Mutations in a minibinder against a bacterial DUF1573 domain-containing protein

Target sequence: MAQFDRTIPPGGEGKITLKIKTKGYQGEIRKRAKVHTNDPRKNVEVLTIRAFVKALIYVSHKYIRLRGLKGQEVTKTVRVSTEEDKPLKLEPNAFNLSGKVAYRIEEVEAGREFRIHFTSIPDTVGIYRGFLKLKTNYPERPEIIIWIKAKFQKGA

Starting binder sequence: GPILIVDLDLIDIEREPDHRVYVFEVAVDGRPVSLEEVRLDLDDPAYRNLSYIELALAAAERAMEAVRAEARRRGLRIRVNATLELDAPDD

In silico complex, binder last:
């Protein structure tokens, strides 16, 4: 008797979950939408998700892009917040874009809302990829990762 | 060996007039480890007439195939899932 081993063949099974945020959502609504494709063998599961669902920690952007010219200072802001009673604490854990991007963490509302400001360092040219990792005091979500792409070009 | 669970979560779409780049966070057994970027050329006949949702599905398929190809090269057994969280199209 051959061992049951779920080997996935080339082009094999997997699932694509589609979540559609609906504006003006009040309460729980489940809706399925059929998506037309040119490949009838695709498996697609579609779920309609309320426009805002309660999250333990809300992060406005998991990925940010800083684009500009050499000498141009560009800033992007990520909001991090919680609606839980326990005050949220964020501590920098790892950052691998020192010298290319600076960051500053602002506590806008103590234990409730934070803004993380990412600013390009003006004397950089090139494409740089990295991250900021933040530790949290929530055991259920001990780390937040914000992925960063910076692209700075020479001016004329 | 055990089957590794690889989850791809769409975390951003870079939009340009002639292409889009879909950025997926790659997690192995629940731990994020990298990004997978999929570029779709909007002038390509394969993508030119696809809707907002159809383009995202095509990007997910490409990202899943890239992960499967890497797994085959390493002799790893995986199950790949993708999650696309999109805003509703205007109606």
């Amino acid at each position: 008797m051959a061992q049951f081993d779920r080997t996935i063949p080339p082009g094999g099974e997997g699932k694509i979950t589609l979540k559609i945020k609906t504006k003006g959502y009040q309460g729980e609504i489940r809706k399925r939408a059929k998506v037309h494709t040119n490949d009838p063998r695709k498996n697609v599961e579609v779920l309609t998700i309320r426009a805002f669902v309660k999250a333990l920690i809300y992060v406005s952007h998991k990925y940010i892009r800083l684009r500009g010219l050499k000498g141009q200072e560009v800033t992007k802001t990520v909001r991090v917040s919680t609606e839980e009673d326990k005050p949220l604490k964020l501590e920098p854990n790892a950052f691998n874009l020192s010298g290319k991007v600076a960051y500053r963490i602002e506590e806008v509302e103590a234990g409730r809302e934070f803004r993380i400001h990412f600013t390009s360092i003006p004397d950089t040219v090139g494409i740089y990829r990295g991250f900021l990792k933040l530790k949290t005091n929530y055991p259920e979500r001990p780390e937040i990762i914000i992925w960063i792409k910076a692209k700075f070009q020479k001016g004329a | 060996g055990p089957i590794l669970i690889v989850d791809l979560d769409l975390i951003d779409i870079e939009r340009e007039p002639d292409h889009r780049v879909y950025v997926f966070e790659v997690a192995v057994d629940g731990r994020p480890v990298s990004l997978e970027e999929v570029r779709l050329d909007l002038d390509d006949p394969a993508y030119r007439n696809l809707s907002y949702i159809e383009l995202a599905l095509a990007a997910a398929e490409r990202a899943m195939e890239a992960v499967r190809a890497e797994a085959r090269r390493r002799g790893l057994r995986i199950r790949v899932n993708a999650t696309l969280e999109l805003d509703a199209p205007d109606d």

All structures and binding outcomes below are computational predictions, and none was measured in an experiment.

Mutant 1. The starting binder served as the reference, the best design so far. L86Q replaced a leucine in its fourth strand that packed against target L18 and formed backbone hydrogen bonds with target K19 and K21. The mutation was predicted to be harmless but no help, and was not kept. Glutamine lost the L18 contact but retained the backbone bonds, which probably mattered more, and binder E85 gained a salt bridge to K21.

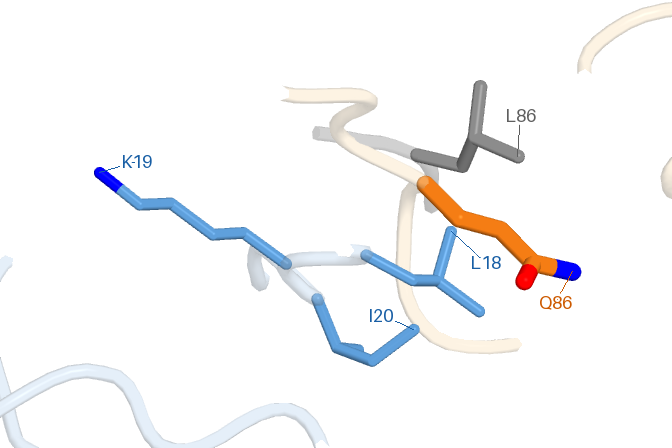
L86Q near target L18, K19 and I20, with the old side chain in gray, the new one in orange and target residues in blue. Here and below, any dashes link polar atoms that lie close in one sampled model; some don't hold up in repeat predictions, and the text doesn't count them.

Mutant 2. M64F changed a methionine in the binder's helix that lay against target G14 and I16. It came out behind in the prediction, with no reliable binding arrangement. A rigid ring may have fitted this spot less easily than a flexible chain.

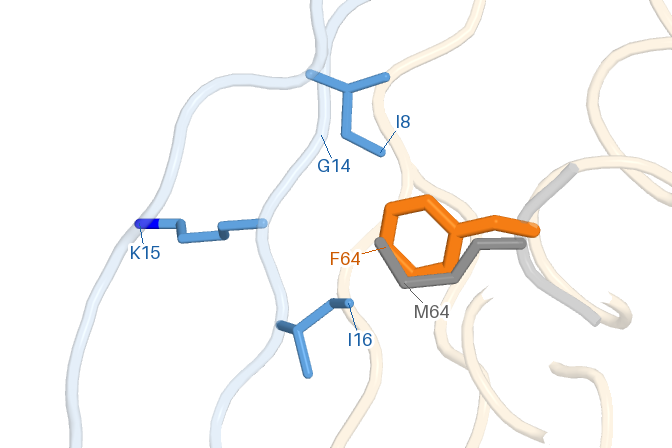
M64F with target I8, G14, K15 and I16.

Mutant 3. One helical turn earlier, A60F replaced an alanine that touched target I16. This was expected to reduce affinity sharply. The binder could not be placed with confidence, plausibly because a space suited to a methyl group had no room for a phenyl ring.

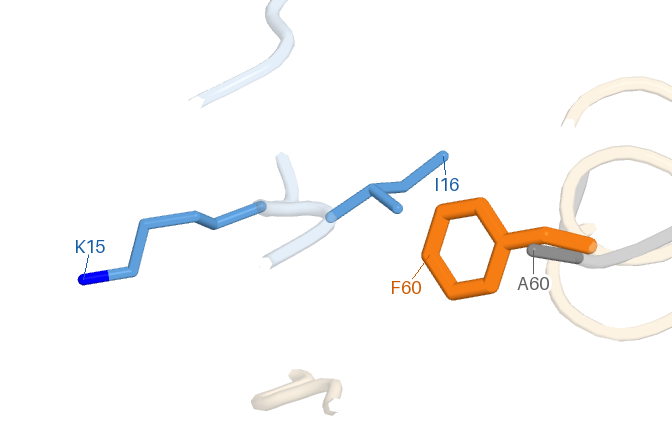
A60F, overlaid on the reference pose, beside target K15 and I16.

Mutant 4. In the binder's first strand, D12W removed an aspartate that contacted target Y63 and formed a salt bridge with target R65. Predicted affinity hardly moved, and the reference stayed. Tryptophan rested against both residues, so the added packing may have offset the lost charge pair.

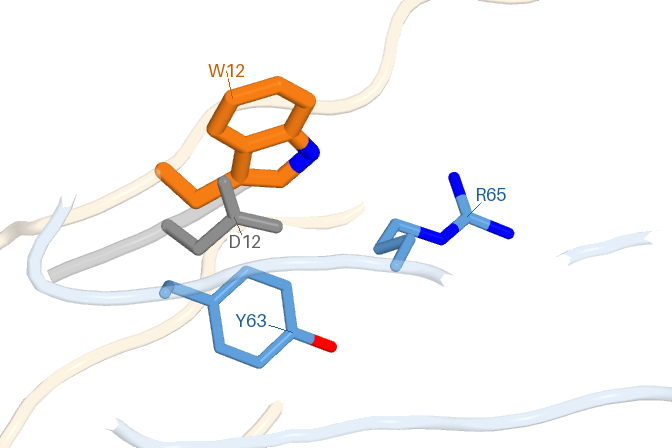
D12W next to target Y63 and R65.

Mutant 5. I3Q/A82D altered a binder loop residue with no consistent target contact and a fourth-strand alanine whose backbone bonded to target K15 and T17. The pair came out level in the prediction and was dropped. Q3 grazed target E13, D82 preserved the backbone bonds, and binder I11 picked up a contact with target W147. The short aspartate apparently fitted, at least alongside Q3.

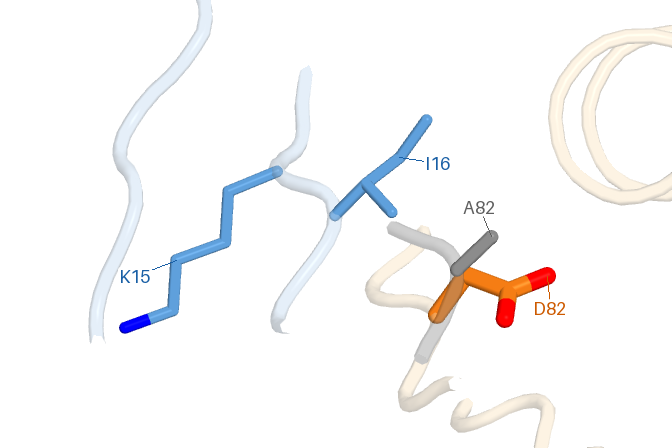
The A82D mutation near target K15 and I16.

Mutant 6. A82L put leucine in place of the same alanine, which paired with target K15 and T17. It was predicted to be very harmful. No dependable complex emerged, suggesting that the bulkier side chain kept the binder and target strands from closing together.

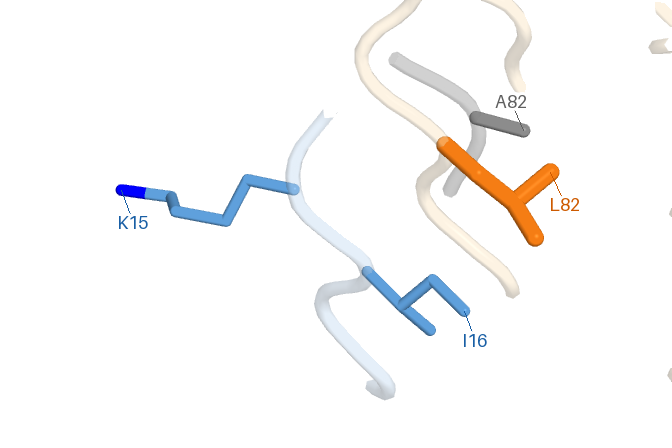
A82L alongside target K15 and I16.

Mutant 7. N81D gave a negative charge to the neighboring binder residue, which hydrogen-bonded to the backbone of target K15. The prediction was essentially unchanged, as was the reference. Aspartate, similar in shape to asparagine, kept the bond and also packed against K15, but formed no salt bridge with it.

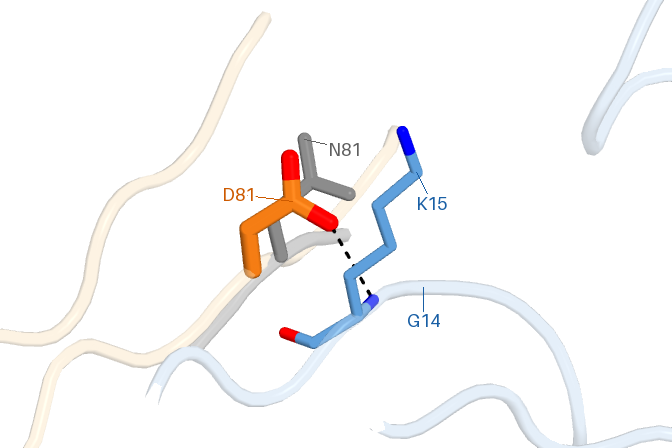
N81D with target G14 and K15.

Mutant 8. T83H replaced a fourth-strand threonine that leaned on target K19. It was predicted to be neutral and was not adopted. Histidine only brushed target T17, while binder I53 gained contact with target I20 and binder L84 lost contact with target I16. These small exchanges may have canceled out.

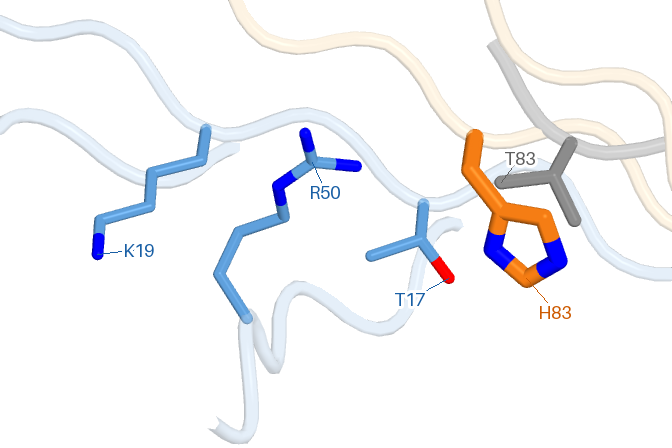
T83H among target T17, K19 and R50.

Mutant 9. E61D shortened a helix glutamate that lay against target K42. The mutant came out neither ahead nor behind in the prediction and was set aside. D61 formed a salt bridge with target R6, perhaps compensating as binder L57 and A60 lost their packing on target V35 and I16, respectively.

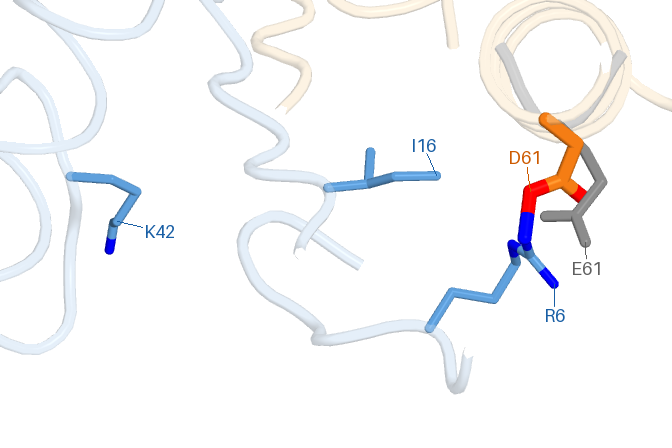
E61D with target R6, I16 and K42.

Mutant 10. E37D made the same shortening in the binder's third strand, where the glutamate formed a salt bridge with target R129. Here the mutant fell far behind in the prediction, and its position on the target became uncertain. With the charge unchanged, the likely problem was reach, since aspartate is one methylene group shorter.

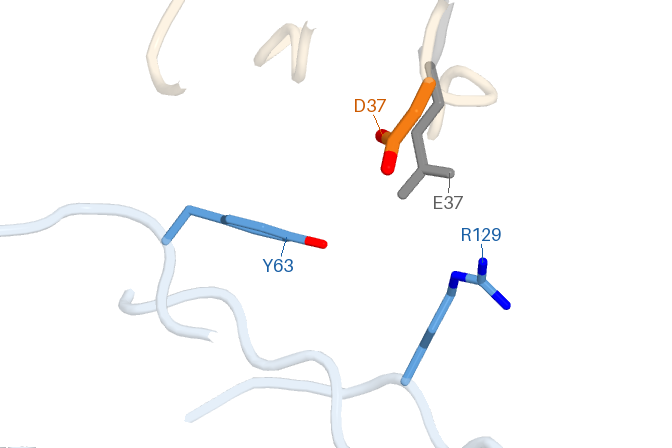
E37D, superimposed on the reference pose, near target Y63 and R129.

Mutant 11. E85Y replaced a fourth-strand glutamate that packed against target K19 and K21. It was expected to enhance affinity and became the new reference. Tyrosine packed on K19 alone, and target L18 exchanged its contact with binder L86 for one with binder L57. An aromatic ring can lie well along a lysine's hydrocarbon stem, which may explain the gain.

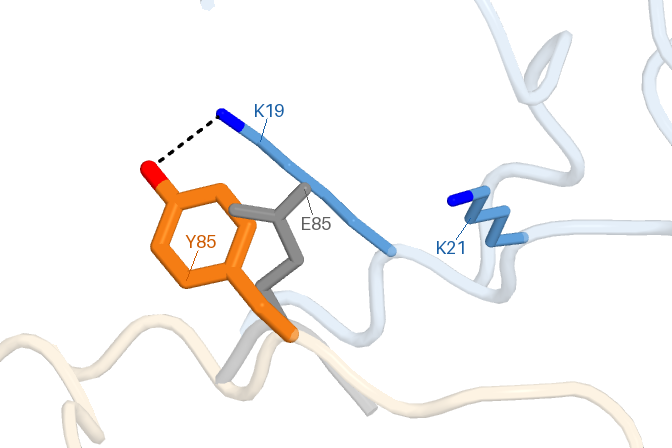
E85Y beside target K19 and K21.

Mutant 12. On the E85Y background, V28I enlarged a second-strand valine that had no persistent contact with the target. This was predicted to be harmless, without any benefit, and was not retained. Isoleucine also stayed clear of the target, the likely reason it mattered little, although binder Y85 now touched target F52.

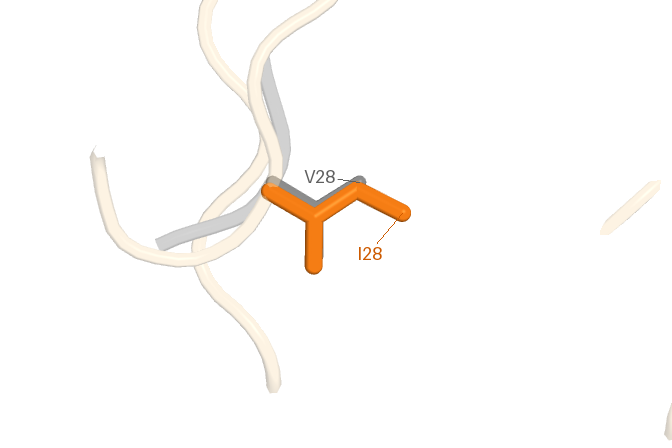
V28I, with no target residue close enough to be drawn.

Mutant 13. E14D shortened a first-strand glutamate that hydrogen-bonded to target Y63, packed on R65 and formed salt bridges with R67 and K149. It came out ahead in the prediction and joined E85Y in the reference. Aspartate gave up Y63 and K149 but formed salt bridges with both R65 and R67. The shorter chain seemingly placed its charge better for these arginines.

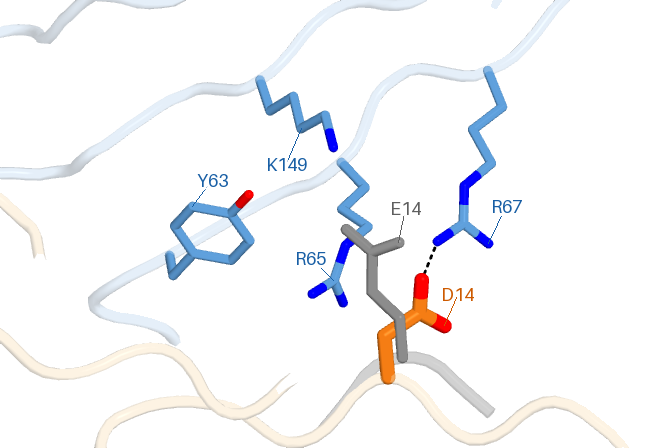
E14D with target Y63, R65, R67 and K149.

Mutant 14. A82W/P89Q changed the binder alanine paired with target K15 and T17, along with a loop proline that only skimmed target R32. A large loss of affinity was predicted, and no convincing bound arrangement was found. Given the result with A82L, the bulky tryptophan was the likelier cause, but the two mutations were not tested separately.

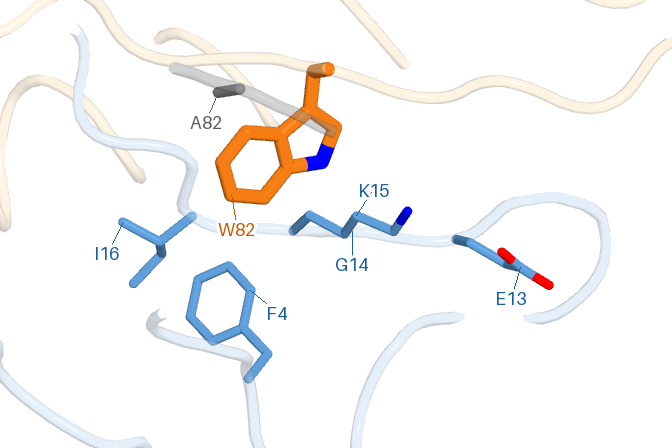
The A82W mutation amid target F4, E13, G14, K15 and I16.

Mutant 15. A82E placed glutamate at that same site of backbone pairing with target K15 and T17. It came out far behind in the prediction. The binder shifted, and E82 lost the backbone bonds, keeping only a faint contact with T17. Binder L57, A60 and E61 also parted from target L18, I16 and K42, respectively. Since aspartate had been tolerated in an earlier double mutant, size seemed a better explanation than charge.

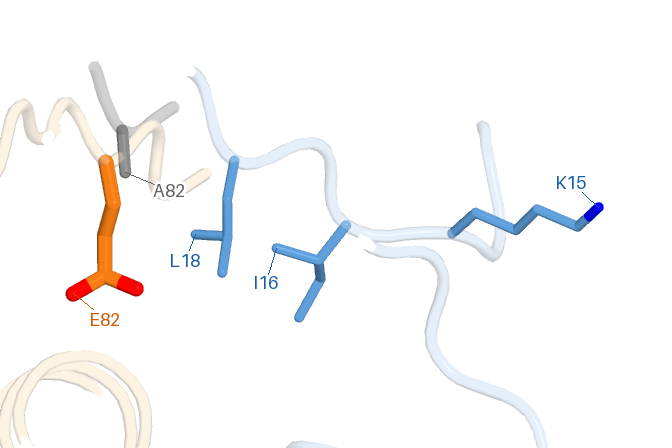
A82E near target K15, I16 and L18.

Mutant 16. I11L/E25D altered neighboring binder strands. I11 packed against target K62 and Y63, while E25 formed a salt bridge with K62 and both hydrogen-bonded to and packed on target W147. Together the mutations were predicted to be severely harmful, leaving no trustworthy model of the complex. Altered branching at 11, shorter reach at 25, or both could have spoiled the fit.

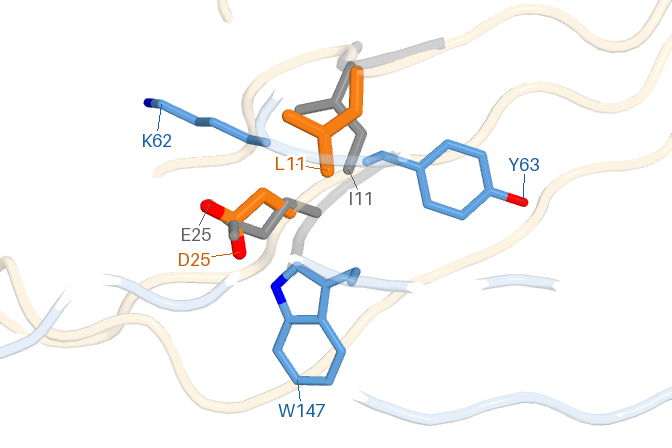
I11L/E25D with target K62, Y63 and W147.

Mutant 17. L35A/M64R replaced a third-strand leucine that packed on target Y63 and W147, and the helix methionine that lay against target G14 and I16. The pair was expected to enhance affinity greatly, and both mutations entered the reference. A35 still touched Y63 and W147, while R64 kept the I16 contact and hydrogen-bonded to the backbone of target E13. Binder E37 gained packing and a salt bridge with target K149, and binder R79 reached target G14, though binder R68 lost its bond to the target G12 backbone. The smaller alanine may have let the sheet settle closer, and the flexible arginine added a polar contact, but this mutant alone could not apportion the credit.

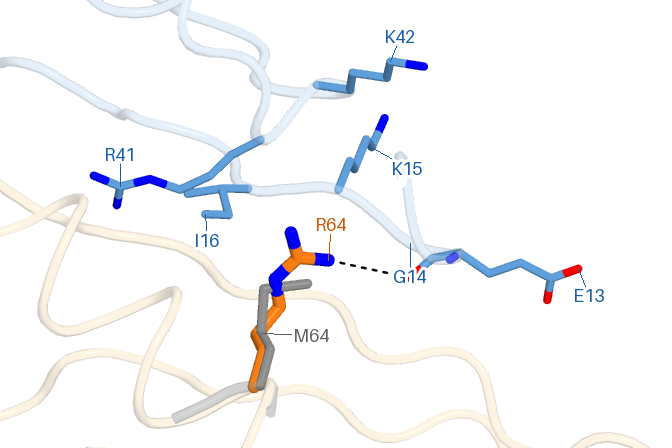
The M64R mutation with target E13, G14, K15, I16, R41 and K42.

Mutant 18. A35L restored leucine in place of the binder alanine touching target Y63 and W147, leaving R64 as it was. The reversion was predicted to be strongly harmful and was discarded. Leucine contacted the same aromatic residues, but binder E37 lost its packing and salt bridge with target K149. Alanine at 35 therefore mattered in this background, probably by making room for E37 to approach K149. What R64 contributed remained unsettled.

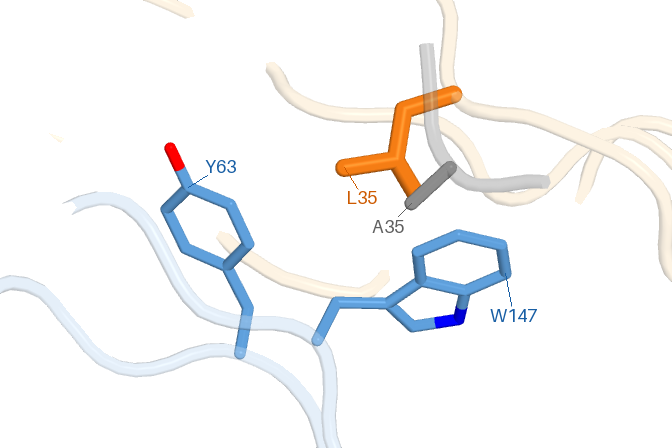
A35L against target Y63 and W147.

The best design overall was mutant 17, which carried E14D/L35A/M64R/E85Y. It came out far ahead of the starting binder in the prediction, with a confidently modelled interface.

Final binder sequence: GPILIVDLDLIDIDREPDHRVYVFEVAVDGRPVSAEEVRLDLDDPAYRNLSYIELALAAAERAREAVRAEARRRGLRIRVNATLYLDAPDD

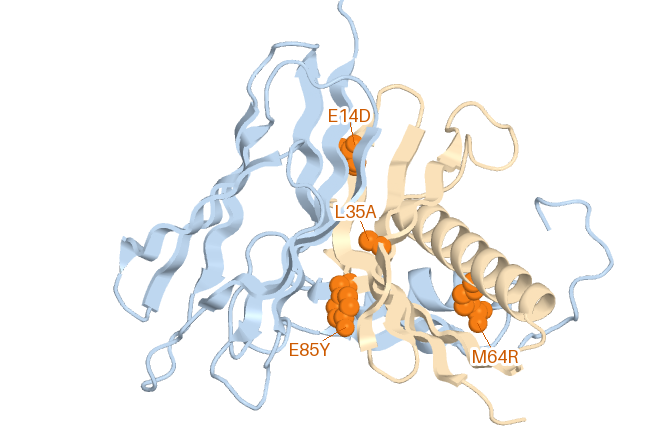
The final complex, with the target in pale blue, the binder in pale orange and side chains that differ from the start as orange spheres.

The predictions favored a binder that engaged two regions of this target. Along the target strand from K15 to K21, binder residues 82, 84, 86 and 88 supplied backbone hydrogen bonds, while L57, A60, R64 and L84 covered the hydrophobic I16 and L18. This region favored small side chains at binder positions 60 and 82, a flexible one at 64, and tyrosine at 85 against target K19 and F52. Positions 81, 83 and 86 each tolerated a polar replacement.

The other region was target Y63 and W147, bordered by positive charges. Binder I11, V23, E25 and A35 packed on these rings, with alanine strongly preferred to leucine at 35 when R64 was present. The predictions also favored acidic side chains of the proper length: aspartate at binder position 14 for target R65 and R67, and glutamate at 37 for target R65, R129 and K149. They argued against phenylalanine at 60 or 64, side chains larger than aspartate at 82, shortening E37, and combining I11L with E25D.